The target, an ArsR family regulatory protein from Halanaerobium (possibly just one domain of it): MKKLLNFLKCIADENRLKILKLLLDSQFCVCQLQELLDKSQSSVSQHLSYFKQLNLLNEDKSGKLIYYSIDRSVYDSFLANLISLKASSLSELELEDLENKINNLDTAAEIRTENKERGCC

The starting binder, a nanobody numbered sequentially along its chain: QVQLVESGGGLVQPGGSLRLSCAASRSLSRFDVVGWYRQAPGKERESVASHFPVSPTEYADSVKGRFTISRDNAKNTVYLQMNSLKPEDTAVYYCTTVSHLSFERSWGQGTQVTVSS

The predicted pose of the binder on its target:
């Protein structure tokens, strides 16, 4: 859950969403991203650091320049994690603590509903 | 971490076929990304085929129509069927996975494929 949350926080920024789209479609160096976004080198580099921390970037060195693109396998893995929230059980998502808590609620509710209207909370 | 072990490499003549297998040490989720990369001598490692859980399968342009990635989740095995092999396909082939839960990439040790007459 923590890494998925960090990915969502990374893309919950308008400039980083623009960077994500650009780097999904092509590769760019920092100076090209500066021009496209009208941002300083330090601003672009800071945005890229969030992607680097998530291992989302491929780096292709050409002379003194580094060209960045998105690692599709890592990106698609974040998308797959989101989709798995519906398709997978709590155990499969490594959320056994919640599964145990739900089972305790159901057991308590089943015991109490034998003679009474079912209550919430 | 999953451990990945490739097999099925070898020497083959041009125009021939090979099927690579990649056995995983534990269950792979249908939501994990699986793929094959290759590295020829003096070249950088390159993606050959990627099977994405929620996106279309992708192939390098140089192998489209000749190679097919597949997976058997019941056997925890990933395959690469390689047809119409060319000398340019000579490389060490690596199986790779990315976990949809940990986002960690795992690599196999590689298997050599040599295409020569």
């Amino acid at each position: 859950m923590k890494k998925l949350l960090n990915f969502l926080k990374c893309i919950a920024d308008e400039n980083r969403l623009k960077i994500l789209k650009l780097l999904l479609d092509s590769q760019f160096c920092v100076c090209q991203l500066q021009e496209l976004l009208d941002k300083s080198q330090s601003s672009v580099s800071q945005h890229l650091s969030y992607f680097k921390q998530l291992n989302l970037l491929n780096e292709d060195k050409s002379g003194k320049l580094i060209y960045y693109s998105i690692d599709r396998s890592v990106y698609d893995s974040f998308l797959a994690n989101l989709i798995s929230l519906k398709a997978s059980s709590l155990s499969e998502l490594e959320l056994e603590d919640l599964e145990n808590k739900i089972n305790n609620l159901d057991t308590a509710a089943e015991i109490r509903t034998e003679n009474k209207e079912r209550g919430c909370c | 971490q999953v451990q990945l072990v490739e097999s099925g490499g070898g020497l083959v003549q041009p125009g021939g076929s090979l099927r690579l297998s990649c056995a995983a040490s534990r269950s792979l989720s249908r939501f994990d990304v699986v793929g094959w990369y290759r590295q020829a001598p003096g070249k950088e490692r390159e993606s050959v085929a990627s099977h994405f859980p929620v996106s279309p399968t992708e192939y390098a342009d140089s192998v489209k129509g000749r190679f097919t990635i597949s997976r058997d989740n019941a056997k925890n095995t990933v395959y690469l069927q390689m047809n119409s092999l060319k000398p340019e396909d000579t490389a060490v082939y690596y199986c790779t996975t990315v976990s949809h839960l940990s986002f960690e990439r795992s690599w196999g040790q590689g298997t050599q494929v040599t295409v020569s007459s």

The site is mostly helical. It centers on the target's stretch from Arg72 to Ala87, with Asp71, Lys3, Leu4, Leu93 and Glu94 nearby, and all three of the nanobody's CDR loops reach it. The structures here are computed, and every binding verdict is a prediction drawn from those models, with nothing measured. Each round makes substitutions in the parent, the best design so far, and is compared with it.

Round 1 tries F52Y+H100F+S102D, which according to the prediction makes the binder no better or worse at holding the target. In CDR2, Tyr52 lies against the target's Arg72 and Asp76, as phenylalanine did. In CDR3, His100 touched the target's Ala80; Phe100 also reaches Asn81 and Ser84 and forms a backbone hydrogen bond with Asn81. Asp102 keeps serine's backbone hydrogen bond with the target's Lys3. The binder's Arg30 gains a hydrogen bond to the Ala87 backbone, and its Glu104 a salt bridge with Lys3. These additions bring no clear benefit, and the parent stays.

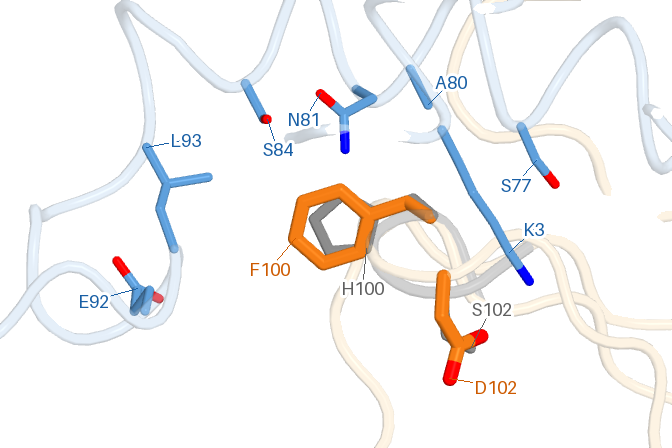
H100F and S102D near the target's Lys3, Ala80, Asn81 and Ser84, with old side chains gray, new ones orange and target residues blue. Throughout, dashed lines are the polar contacts of just the one model drawn; the text goes by what most predictions agree on, which may be fewer bonds.

If the binder takes on R30V+F52I in round 2, its engagement with the target will likely be impaired. Arg30, in CDR1, only grazed the target's Ala87, while Phe52 rested against Arg72 and Asp76. Isoleucine may fit there less well than a flat ring, but the variant cannot be placed reliably on the target, so either substitution could be responsible.

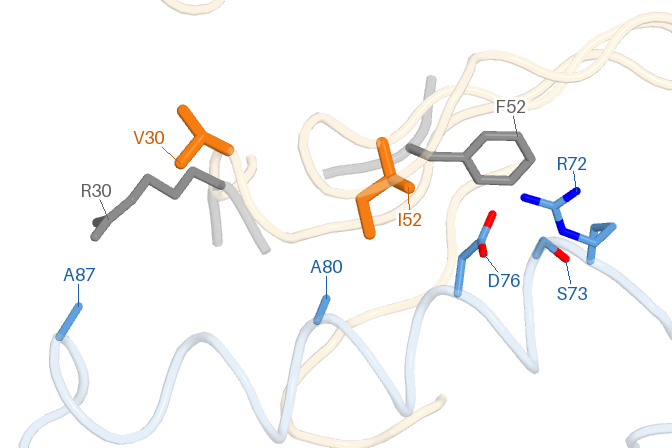
F52I and R30V beside the target's Arg72, Asp76 and Ala87.

For round 3's F52P+L101A+S102N, the predicted binding verdict is unfavorable. Proline removes the ring at 52 and constrains the backbone. Alanine shortens the CDR3 leucine that met the target's Leu93 and Glu94, and asparagine replaces the serine beside Lys3. Lost hydrophobic contact is a plausible cost, though there is no dependable model of the complex to check.

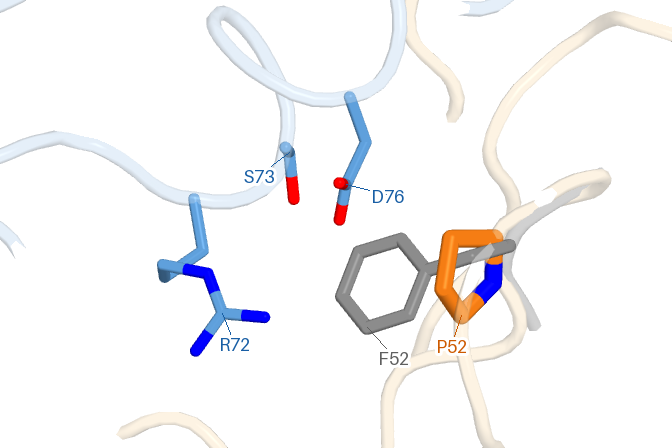
F52P with the target's Arg72, Ser73 and Asp76.

Round 4's V54A+L101F+F103V variant is predicted to leave this binder far less able to bind the target. In the parent, Val54 meets the target's hydrophobic Leu79 and Ile83, and Phe103 nestles among Lys3, Leu4, Ser77, Phe78 and Asn81. Both shrink while residue 101 grows. No clear binding arrangement emerges, but underfilling these patches could explain the drop.

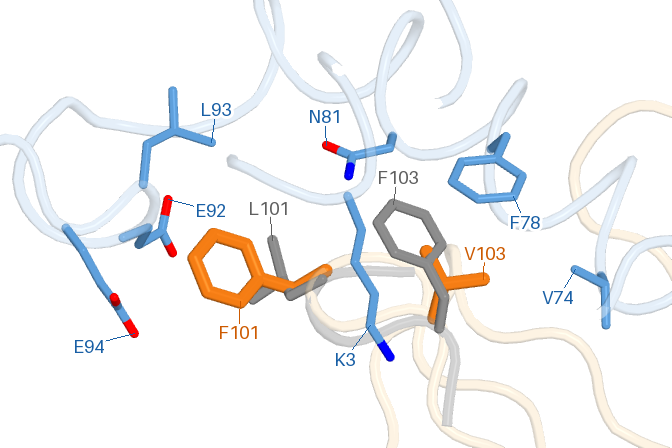
F103V and L101F near the target's Lys3, Phe78, Asn81, Leu93 and Glu94.

In round 5, V33S+S50D+S55R makes the binder much worse at holding the target, according to the prediction. Val33, in CDR1, covered the target's Ser73, Asp76 and Ser77. Ser50 brushed Ser73, and Ser55 hydrogen-bonded to Asp76. Arginine could in principle pair with Asp76, but it is long and the target's Arg72 is close. Crowding and misplaced charge are only guesses, since the variant's position is uncertain.

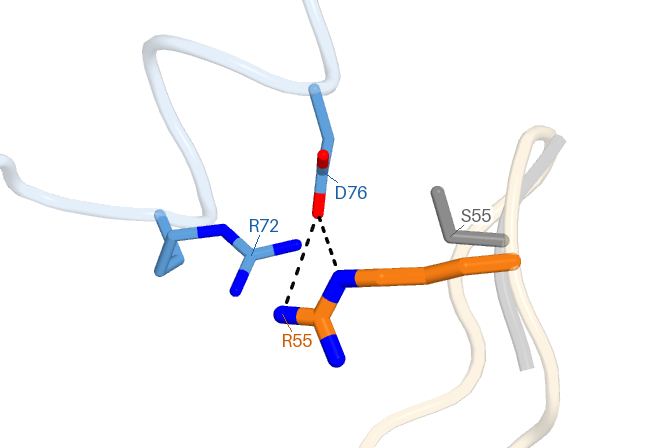
S55R next to the target's Arg72 and Asp76.

With F31Y+F52D+S55G in round 6, engagement will likely be severely impaired. Phe31, in CDR1, lay across the target's Ala80, Ser84 and Ala87, and tyrosine retains its ring. Asp52 brings a negative charge toward the target's Asp76, while Gly55 loses the hydroxyl that bonded to it. That combination may be costly, although the modeling yields no trustworthy complex.

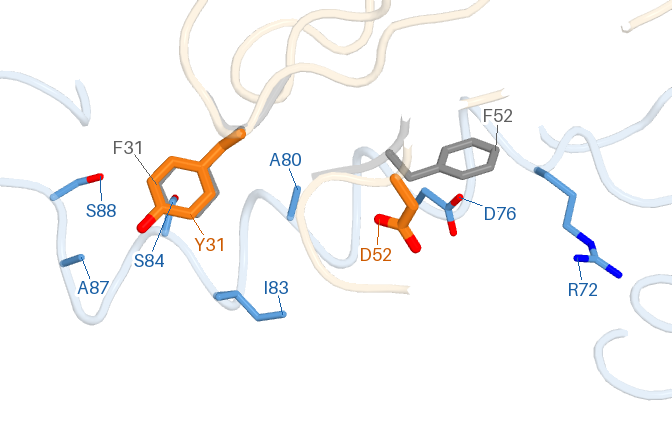
F31Y and F52D near the target's Arg72, Asp76, Ala80, Ser84 and Ala87.

Looking at round 7's F52Y+H100F, the computed verdict is neutral. Tyr52 again keeps phenylalanine's contacts, Phe100 again extends to the target's Asn81 and Ser84, and Arg30 bonds to the Ala87 backbone. This is round 1 without S102D, so that substitution appears to matter little. The parent is unchanged.

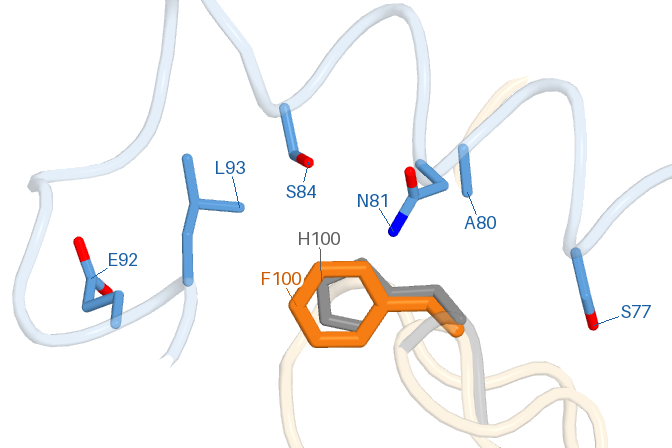
H100F beside the target's Ala80, Asn81 and Ser84.

The V54W+H100S variant of round 8 is expected to leave the binder far less able to bind. Tryptophan may be too bulky for valine's place against the target's Leu79 and Ile83, and serine offers less surface to Ala80 than histidine did. Without a credible bound structure, the two effects cannot be separated.

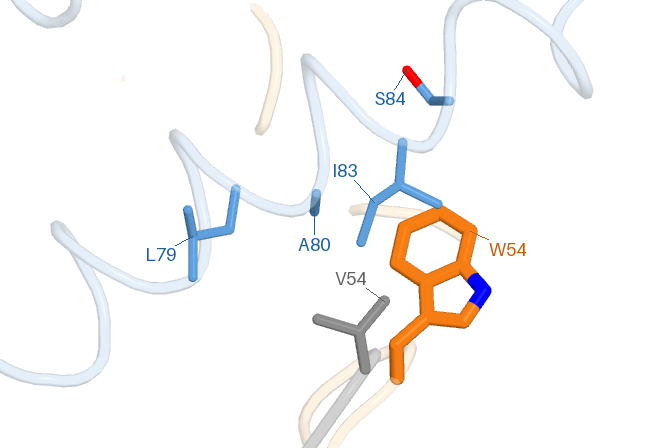
V54W with the target's Leu79, Ala80, Ile83 and Ser84.

According to the prediction, round 9's L101I+F103Y+R105S makes the binder worse at holding the target. All of these lie in CDR3. Isoleucine reshapes the side chain that met the target's Leu93, tyrosine adds a polar hydroxyl to the ring near Leu4 and Phe78, and serine cannot keep Arg105's salt bridge with Asp71. Any could contribute, and the model does not settle on a placement.

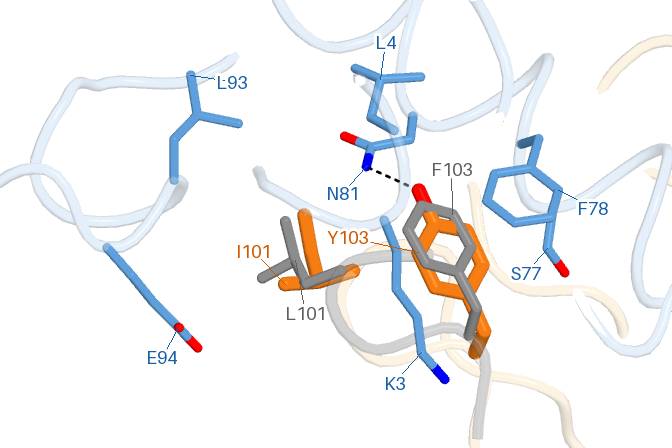
F103Y and L101I near the target's Leu4, Phe78, Leu93 and Glu94.

If the binder takes on T57D+H100F in round 10, its engagement will likely be preserved. Residue 57, in CDR2, makes no lasting target contact as threonine or aspartate. Phe100 makes its familiar contacts with the target's Ala80, Asn81 and Ser84, again without a clear gain. The starting design remains the parent.

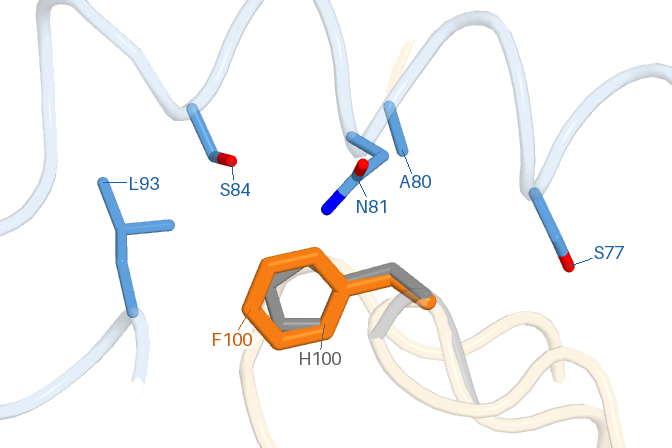
H100F among the target's Ser77, Ala80, Asn81 and Ser84.

For round 11's F52S+V54I+S55N, the predicted verdict is favorable. Ser52 trades the ring's contacts for a hydrogen bond to the target's Asp76, and Asn55 keeps the bond that serine made there. Ile54 holds on to Leu79 and Ile83 and also reaches Asp76 and Ala80. Elsewhere, the binder's Pro53 leaves Ala80, Val98 adds Val74 and Ser77 to its contact with Ser73, and His100 gains a backbone hydrogen bond with Asn81.

A small donor facing the carboxylate and a slightly larger hydrophobic neighbor may together seat the loop better, though the credit cannot be divided here. This variant becomes the parent.

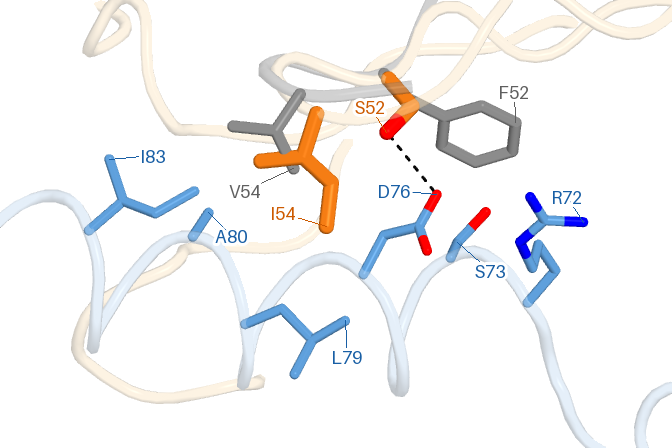
V54I and F52S against the target's Asp76, Leu79, Ala80 and Ile83.

Round 12's F31Y+H100F variant is predicted to leave the binder better able to bind. Tyr31 stays against the target's Ala80 and Ser84 but loses Ala87. Phe100 keeps the backbone bond with Asn81 and shifts its side-chain contact from Ala80 to Asn81 and Ser84. The two rings may cover this stretch of small and polar residues well together. H100F appeared earlier in neutral variants and F31Y in an unfavorable one, so context probably matters. Both are carried forward.

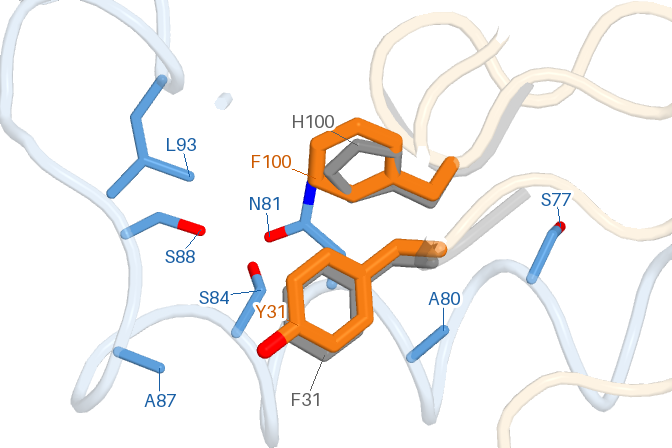
F31Y and H100F near the target's Ala80, Asn81, Ser84 and Ala87.

In round 13, V98I makes the binder no better or worse at holding the target, according to the prediction. This CDR3 residue touches the target's Ser73, Val74 and Ser77 either way. The binder's Ser50 gains a hydrogen bond to Ser73, and its framework Glu44 no longer sits near the like-charged Asp60. However, the salt bridge from Glu104 to Lys3, present in this parent, is lost. These changes may cancel, and Val98 stays.

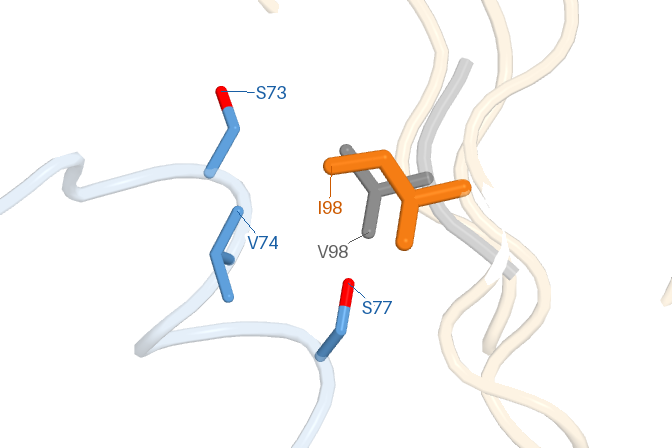
V98I with the target's Ser73, Val74 and Ser77.

With F103V alone in round 14, engagement will likely be impaired. Phenylalanine reached the target's Lys3, Leu4, Ser77, Phe78 and Asn81, whereas valine reaches only Phe78, and Glu104 loses its bridge to Lys3. This single substitution suggests that the pocket needs a large side chain to span it, and it may account for part of the drop in round 4. Phe103 is retained.

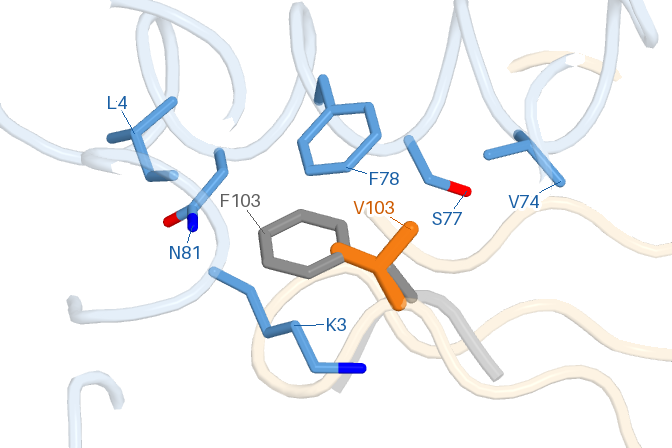
F103V among the target's Lys3, Leu4, Ser77, Phe78 and Asn81.

Looking at round 15's F100V+F103I+R105K, the computed verdict is strongly unfavorable. Val100 keeps its interactions with the target's Asn81 and touches Ala80, but misses Ser84. Ile103 retains most of the ring's neighbors but loses Leu4. Lys105 preserves the Asp71 salt bridge and adds a hydrogen bond to Ser73. Although Ser52 fits closer to Asp76, the binder's Tyr31, Val98 and Leu101 lose Ala80, Val74 and Leu93, respectively. Replacing both rings may loosen the hydrophobic fit more than a new polar contact can repay.

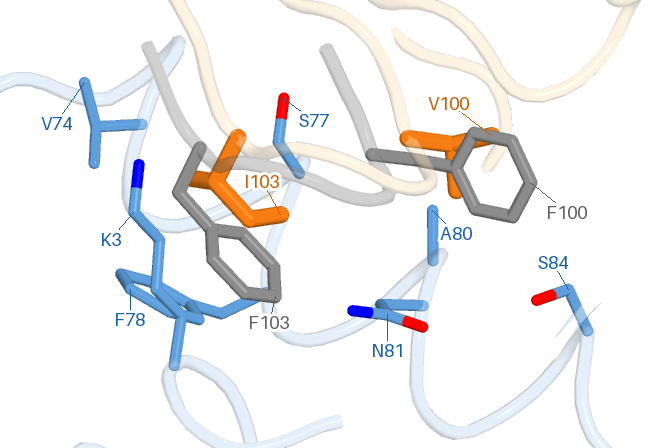
F103I and F100V near the target's Lys3, Phe78, Asn81 and Ser84.

The V33H+E104D+R105Y variant of round 16 is expected to leave the binder less able to bind. His33 hydrogen-bonds to the target's Ser73 but gives up valine's contacts with Asp76 and Ser77. Asp104 still pairs with Lys3. Tyr105 lies against Asp71 and Val74, replacing the Asp71 salt bridge with a hydrogen bond. Val98 also loses Ser77. The poorer fit and lost charge pair may outweigh the easing of Glu44's repulsion from Asp60, and the parent stays.

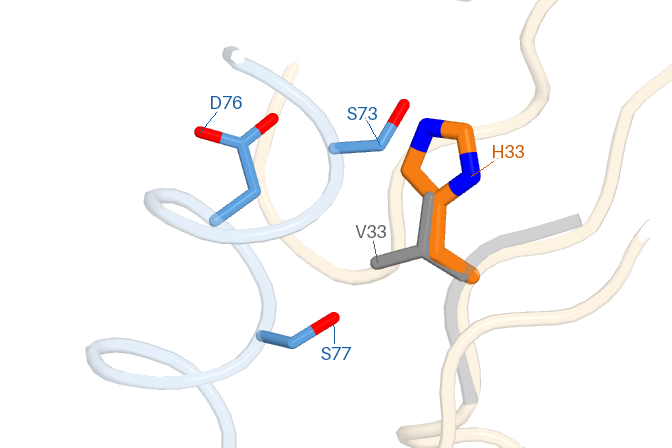
V33H beside the target's Ser73, Asp76 and Ser77.

According to the prediction, round 17's N55S makes the binder better at holding the target. It restores the starting serine, which hydrogen-bonds to the target's Asp76 just as asparagine did. The only other contact change is the loss of Ser102's backbone bond with Lys3, so the contacts do not explain the gain. The result does suggest that round 11 improved through F52S, V54I or both. Ser55 is kept.

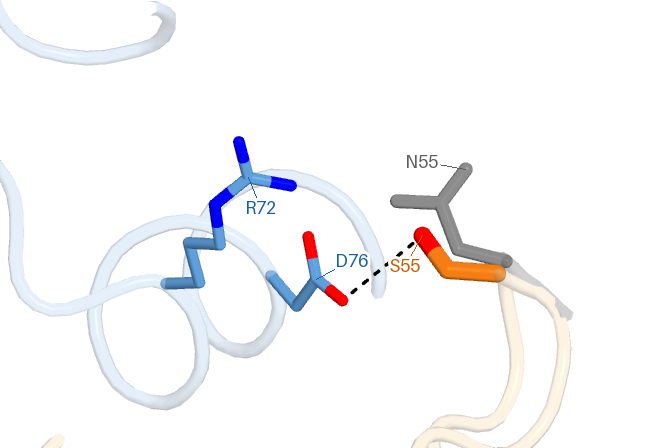
N55S with the target's Arg72 and Asp76.

The best design overall carries F31Y+F52S+V54I+H100F and is predicted to bind far better than the start, with moderate confidence in its modeled interface. Its sequence: QVQLVESGGGLVQPGGSLRLSCAASRSLSRYDVVGWYRQAPGKERESVASHSPISPTEYADSVKGRFTISRDNAKNTVYLQMNSLKPEDTAVYYCTTVSFLSFERSWGQGTQVTVSS

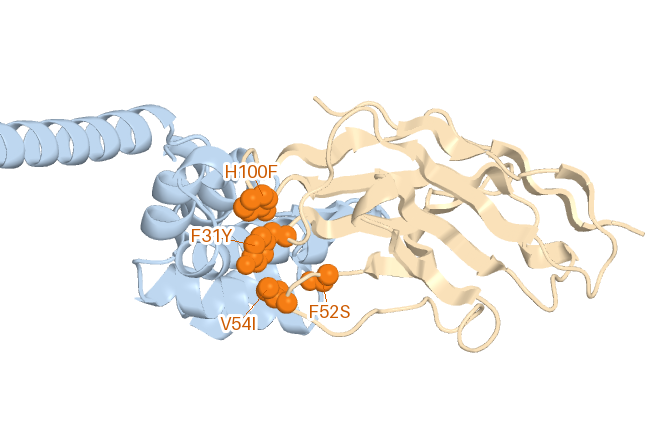
The whole final complex, with the target pale blue, the binder pale orange and side chains that differ from the start as orange spheres.

For this target, the predictions favor a close fit along the helix from Arg72 to Ser84. The clearest evidence is for a large hydrophobic side chain, phenylalanine, at binder position 103, between the target's Leu4 and Phe78, and for serine over asparagine at 55, facing Asp76. From combined substitutions, they also favor a small hydrogen-bond donor at 52 for the same aspartate, isoleucine at 54 against Leu79 and Ile83, and aromatic rings at 31 and 100 around Ala80, Asn81 and Ser84.

The best design also keeps compact hydrophobic residues at 33 and 98 over the target's Ser73 and Ser77, and Leu101 against Leu93. At the edges, the binder's Glu58, Glu104 and Arg105 pair with the target's Arg72, Lys3 and Asp71, though none is tested alone. The predictions argue against shrinking residue 103 and, more tentatively, against very small or very bulky residues at 54, charged residues at 52 or 55, and removing the positive charge at 105.